Biochemist: What is the starting design, and how does it sit? The target is a bacterial phosphoribosyl-AMP cyclohydrolase: MTIGKAFTDKGDFTKAAENHIDTLYAFEAGPVLFKPTKAADAQFRTTREAALSYFVGGNDTYKEDHGFAIHPWTNVRFENTANYIHGDYAVAMGNYFFTQLDGSDVKVEYTFGYIKGQNGKLKINLHHSSVPFSS

The binder is this nanobody, numbered sequentially: EVQLQASGGGLVQPGGSLRLSCAASGISLDILNMSWYRQAPGKQREVVATINQFGIGYYQDSVEGRFTISRDMAKNTVYLQMNSLKPEDTAVYFCNAFNIFIPGLAYWGQGTQVTVSS

This is the structural model for those sequences.
């Protein structure tokens, strides 16, 4: 079974992606400590540009990027293991399972750190993501 | 409380059309990926189409060219326009919503029945 794709306007897509990154991640408060799963060459993405490239691709500086957020995920299930809350910070870790169009799951480990933005909404300032160890 | 309300199912003849709606309440679509799944009697639930938080839609091959996923941000609703319906499209259709950045942000709606029969 082959997976089909419909395109939208790339200009609108890029601006929407920037708005989502700015809404969810605390780049206005400093660097976000981001190590995404599928980054091998530039594995730490602590600037807004580097993080945006990981999620949507299309940046020649980060040629390894294919756009994690534009991959056709159909579901995600979180299996949280532990939280730590101290003052204005919260940290959570666990598994998330990304469901592909063919129904298979990809198991990924996360650690998220959150701070409260000025509007009281949580924003990510730590995102470490990896696959479980295998030998 | 977050709720997803799927509607728009019904009985239709082969070649007909239906539009399914999935209205979200308690959360904004601007941070959600949303999918339509279907389940025929005795079969496993399968994805039909998904739309990511940026508005890009993806389809199973069996429905590509016949089905269109779209969203209306003002109504906080995702649609599945189903054209050229076939008896094989008969199933209960479900919508789900999820966010890949926020733990615990994954929801399922109740299903709506689509029956394609002469």
């Amino acid at each position: 079974m082959t997976i089909g794709k419909a395109f939208t306007d790339k200009g609108d897509f890029t601006k929407a992606a920037e708005n989502h990154i700015d809404t969810l991640y605390a780049f206005e408060a400093g660097p976000v400590l981001f190590k995404p799963t599928k980054a091998a060459d530039a594995q730490f993405r602590t600037t807004r540009e580097a993080a945006l490239s990981y999620f949507v691709g299309g940046n020649d500086t980060y040629k390894e990027d294919h756009g994690f957020a534009i991959h056709p995920w159909t579901n995600v299930r979180f299996e949280n293991t532990a939280n730590y809350i101290h003052g204005d910070y919260a940290v959570a870790m666990g598994n998330y399972f990304f469901t592909q169009l063919d129904g298979s799951d990809v198991k990924v480990e996360y650690t998220f750190g959150y701070i409260k933005g000025q509007n009281g909404k949580l924003k990510i300032n730590l995102h470490h993501s990896s696959v479980p160890f295998s030998s | 409380e977050v709720q997803l309300q799927a509607s728009g199912g019904g009985l239709v003849q082969p070649g007909g059309s239906l539009r399914l709606s999935c209205a979200a309440s308690g959360i904004s679509l601007d941070i959600l990926n949303m999918s339509w799944y279907r389940q025929a009697p005795g079969k496993q639930r399968e994805v039909v189409a998904t739309i990511n938080q940026f508005g890009i839609g993806y389809y199973q091959d069996s429905v590509e060219g016949r089905f269109t996923i779209s969203r209306d941000m003002a109504k906080n609703t995702v649609y599945l326009q189903m054209n050229s319906l076939k008896p094989e499209d008969t199933a209960v259709y479900f919508c789900n919503a999820f966010n890949i950045f926020i733990p615990g942000l994954a929801y399922w709606g109740q299903g709506t029945q689509v029956t394609v029969s002469s």

Structural biologist: All structures and outcomes here are computed, so experiments might disagree. In CDR2, binder F54 nestles among target helix residues. CDR3 covers a largely hydrophobic surface, while binder S35, Y37 and N96 hydrogen-bond to a target strand at T74 and N75. Each step modifies the best design so far, the reference.

Biochemist: What does N99S do in CDR3?

Structural biologist: N99 grazes target L24, V76 and F78. The modelled interface improves, and the swap is kept. Serine still brushes V76 and F78; a smaller polar group may fit more easily beside these hydrophobic residues.

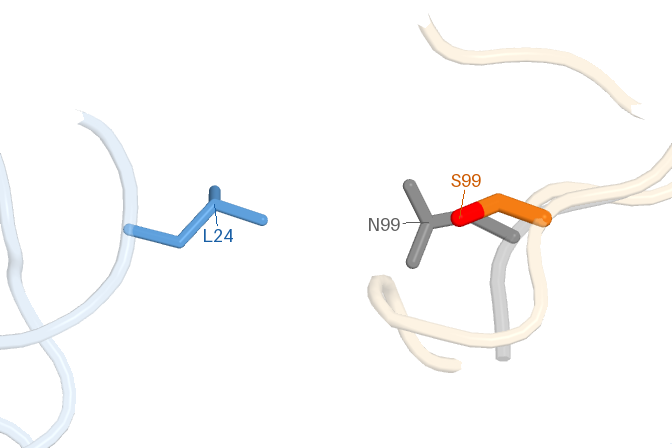
N99S near target L24, with the old side chain gray, the new orange and target residues blue. Each close-up shows one of several predicted models, with close polar atoms joined by dashes; the text goes by what most predictions agree on, which may be fewer bonds.

Biochemist: And F54N?

Structural biologist: F54 rests against target F13, A16, A17, V56, A69 and I70. Predicted binding is much weaker, so the reference stands. Asparagine retains only F13, and is probably too small and polar for this hydrophobic pocket.

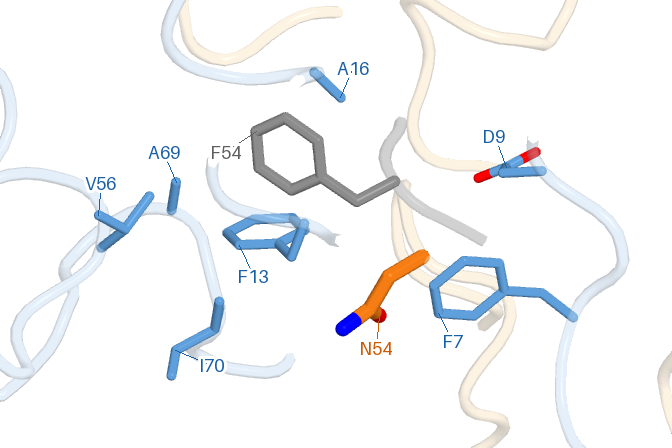
F54N among target F13, A16, V56, A69 and I70.

Biochemist: What about I56A/P103V?

Structural biologist: Binder I56 contacts target F13, and P103 contacts target F78 and F112. Predicted binding hardly changes, and neither swap is kept. Alanine only skims target F7, while valine keeps proline's partners and adds Y110. Loss and gain might cancel.

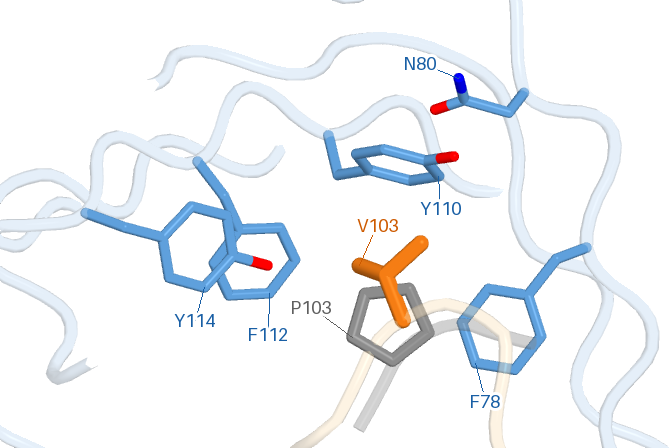
P103V beside target F78, Y110 and F112.

Biochemist: How does I31T/G57E fare?

Structural biologist: I31 in CDR1 lightly touches target H20, as G57 in CDR2 does target F7. The pair is favored by the calculation and joins the reference. Threonine settles against H20, glutamate grazes target G4, and binder Y37, P103 and A106 gain packing. The closer fit may help, but neither swap can be credited alone.

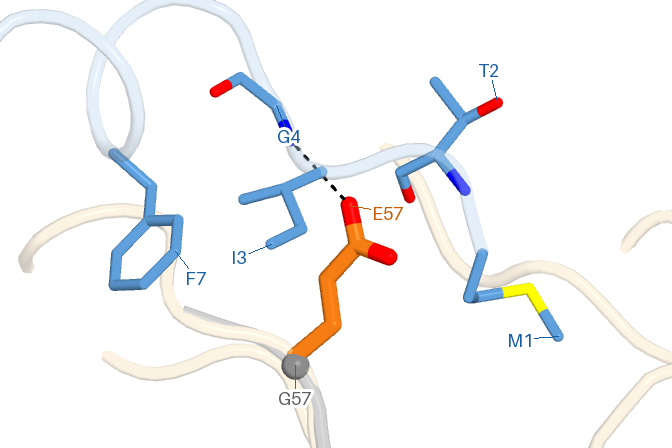
G57E near target T2, G4 and F7.

Biochemist: And M34T in CDR1?

Structural biologist: M34 has no persistent target contact. The calculation is indifferent, so methionine stays. Threonine makes none either, which may explain the tolerance.

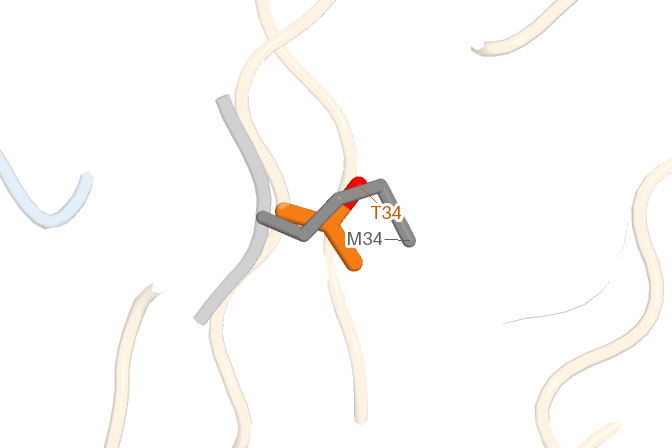
M34T, with no target residue close enough to draw.

Biochemist: What happens with F98S in CDR3?

Structural biologist: Binder F98 lies along target W73, T74, N75 and V76. The modelled interface deteriorates sharply, and the swap is dropped. Serine hydrogen-bonds to the V76 backbone but loses W73 and T74. Even with new hydrogen bonds from CDR1, polar contacts apparently cannot replace the ring's broad surface.

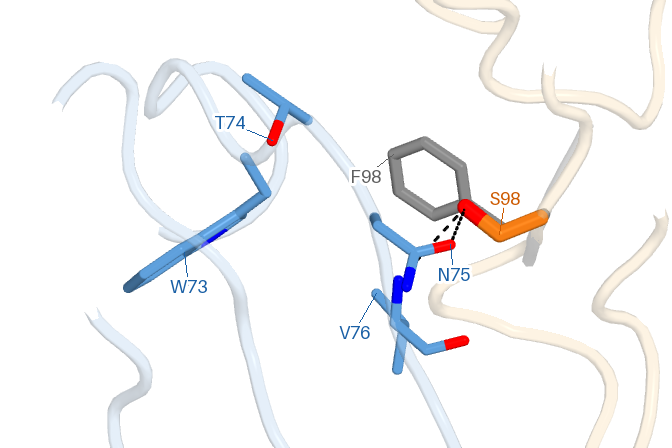
F98S against target W73, T74, N75 and V76.

Biochemist: What of F54V/S99N?

Structural biologist: F54 fills its pocket, and S99 brushes target V76 and F78. This is expected to be a far weaker binder, and is set aside. Valine keeps target F13, A16 and A17 but loses V56, A69 and I70, suggesting that the pocket needs reach as well as hydrophobicity. Undoing the favored serine probably costs something too.

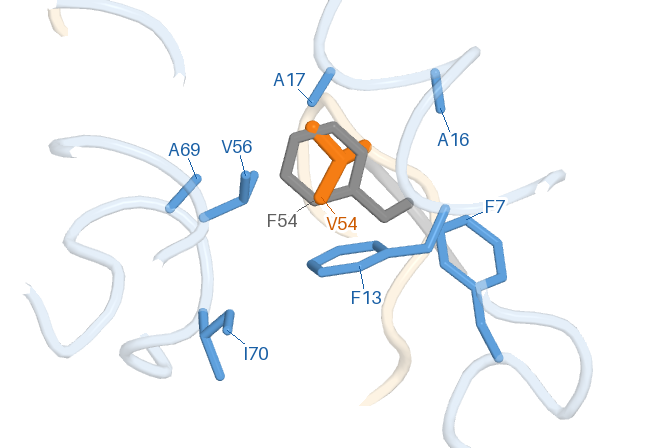
F54V among target F13, A16, A17, V56, A69 and I70.

Biochemist: And F54P/G104L?

Structural biologist: F54 occupies that same pocket, while G104 in CDR3 skims target F78. The pair is strongly disfavored by the calculation and discarded. No reliable binding arrangement emerges, so new contacts are unknown. Losing the aromatic ring is a plausible cause, though either swap could distort its loop.

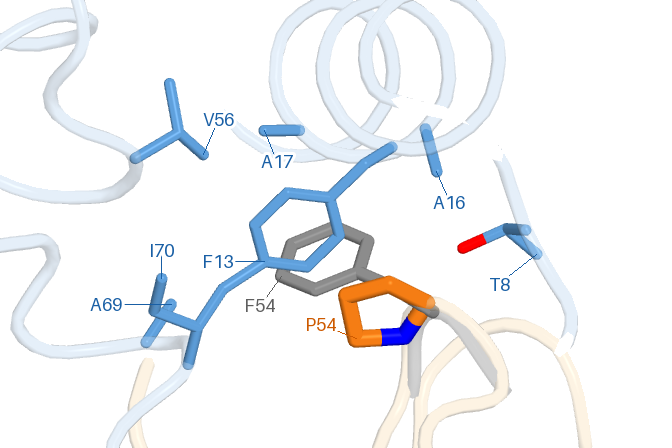
F54P with target F13, A16, A17, V56, A69 and I70.

Biochemist: What does L105M do?

Structural biologist: L105 in CDR3 just reaches target F78. Predicted binding is about the same, so leucine remains. Methionine makes the same glancing contact, suggesting a peripheral position.

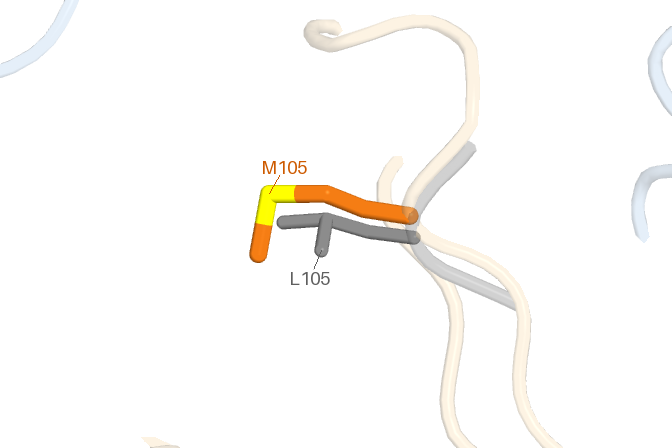
L105M, with no target residue near enough to show.

Biochemist: How about S99L/A106R?

Structural biologist: S99 grazes target V76 and F78, and binder A106 leans on F78. Predicted binding is far weaker, leaving the reference unchanged. The binder cannot be placed with confidence. Larger side chains might crowd the target strand, but either swap could be responsible.

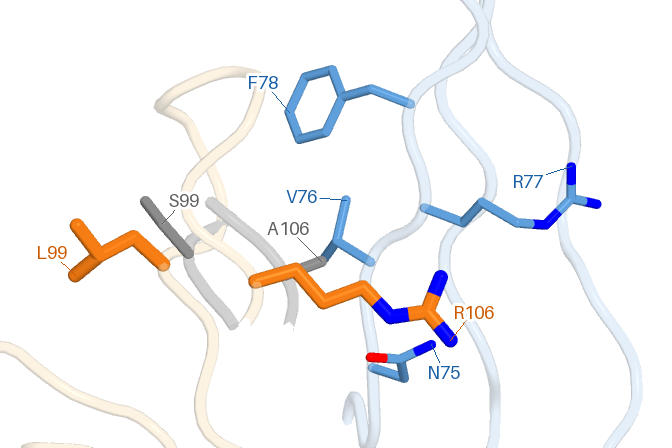
S99L/A106R near target N75, V76, R77 and F78.

Biochemist: And N33S/F101Y?

Structural biologist: N33 in CDR1 lacks a stable target contact; F101 in CDR3 meets target L24, Y25 and F55. The modelled interface improves, making this the reference. Tyrosine keeps L24 and F55, gives up Y25, and both packs against and hydrogen-bonds to target H20, which loses its bond to binder Q53. The backbones of binder D30 and I102 gain bonds to target H20 and Y96, respectively. A ring with a hydroxyl plausibly suits a hydrophobic patch edged by histidine, although S33, still without a steady contact, could contribute indirectly.

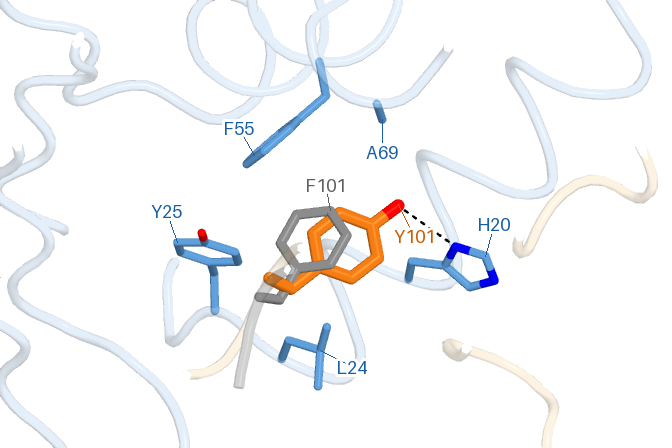
F101Y beside target H20, L24, Y25 and F55.

Biochemist: What follows from Q53M/Y101F?

Structural biologist: Q53 in CDR2 sits against target H20, to which binder Y101 hydrogen-bonds. The calculation heavily disfavors this step, and it is not kept. Methionine still contacts H20, but phenylalanine cannot form the hydrogen bond, and binder I102 loses its bond to target Y96. Those losses may matter, as may replacing the polar glutamine.

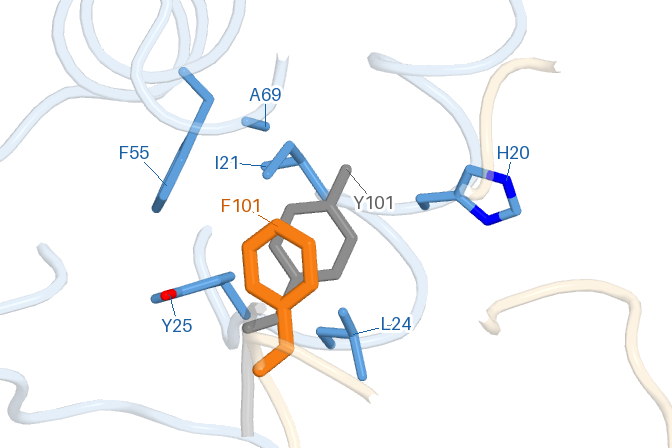
Y101F beside target H20, I21, L24, Y25 and F55.

Biochemist: And Y58V/G104S?

Structural biologist: Y58 in CDR2 hydrogen-bonds to the target I70 backbone and rests on P72; G104 brushes target F78. The modelled interface deteriorates greatly, so both swaps are dropped. Valine contacts target P72 and L101 without that bond, and serine has no lasting partner. The missing bond is a likely factor, though CDR3 may also need glycine's flexibility.

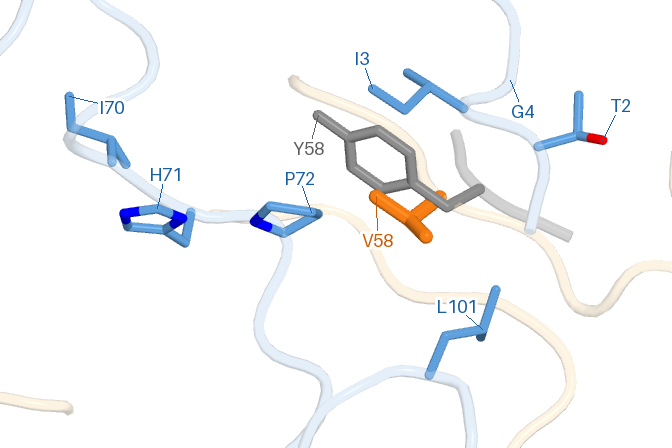
Y58V near target I70, P72 and L101.

Biochemist: What about N52S?

Structural biologist: N52 in CDR2 lightly touches target A69 and I70. The variant is expected to be a weaker binder, so asparagine stays. Serine loses those contacts, and binder I100 leaves target F55. Such light contacts explain little; asparagine may help shape the loop.

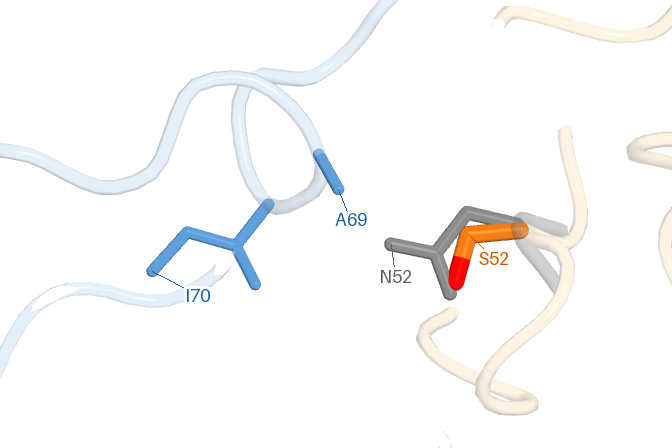
N52S near target A69 and I70.

Biochemist: And Q53M/E57G?

Structural biologist: Q53 lies against target H20, and E57 grazes target T2 and F7. Predicted binding is much weaker, and the reference holds. Methionine retains H20 and adds a backbone hydrogen bond, while glycine skims target G4, K5 and A6. Binder T31 loses its packing with H20, and Y37 its hold on target T74, which may outweigh gains elsewhere. Both steps containing Q53M fare badly, but each also reverses a kept swap, so the cause is unresolved.

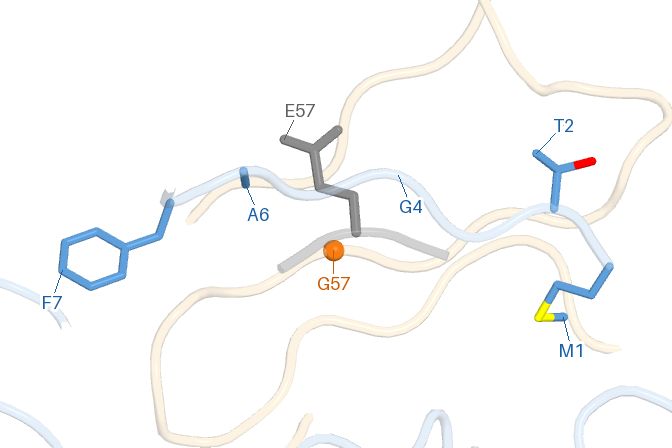
E57G near target T2, G4, A6 and F7.

Biochemist: Which design comes out best overall?

Structural biologist: The one carrying I31T/N33S/G57E/N99S/F101Y. Its interface is confidently modelled, and it is expected to be a much stronger binder than the start: EVQLQASGGGLVQPGGSLRLSCAASGISLDTLSMSWYRQAPGKQREVVATINQFGIEYYQDSVEGRFTISRDMAKNTVYLQMNSLKPEDTAVYFCNAFSIYIPGLAYWGQGTQVTVSS

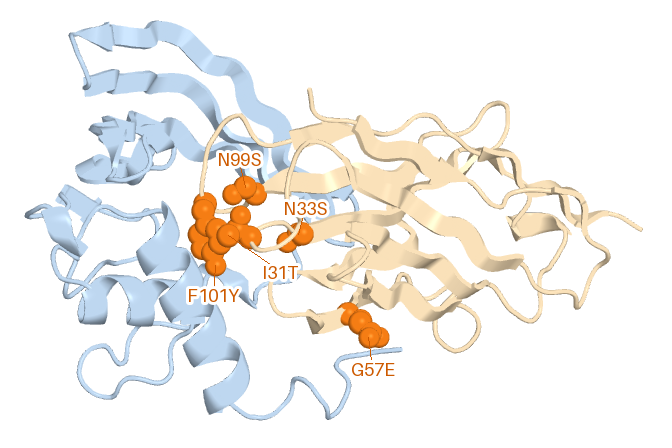
The final complex, with the target pale blue, the binder pale orange and changed side chains as orange spheres.

Biochemist: So what does this target want from a binder?

Structural biologist: The predictions favor aromatic anchors on the binder: F54 in the helical pocket, F98 along target W73 to V76 and, judging from paired swaps, Y58 and Y101 hydrogen-bonding to target I70 and H20. Binder I100, I102 and P103 supply hydrophobic packing. Small serine is favored at binder position 99, and asparagine over serine at 52, while T31, S33 and E57 have support only in combination.

The predictions argue against shrinking F54 or F98, even in exchange for hydrogen bonds. Less certainly, they discourage adding bulk at 99 and 106 together, or replacing binder Q53 or G104.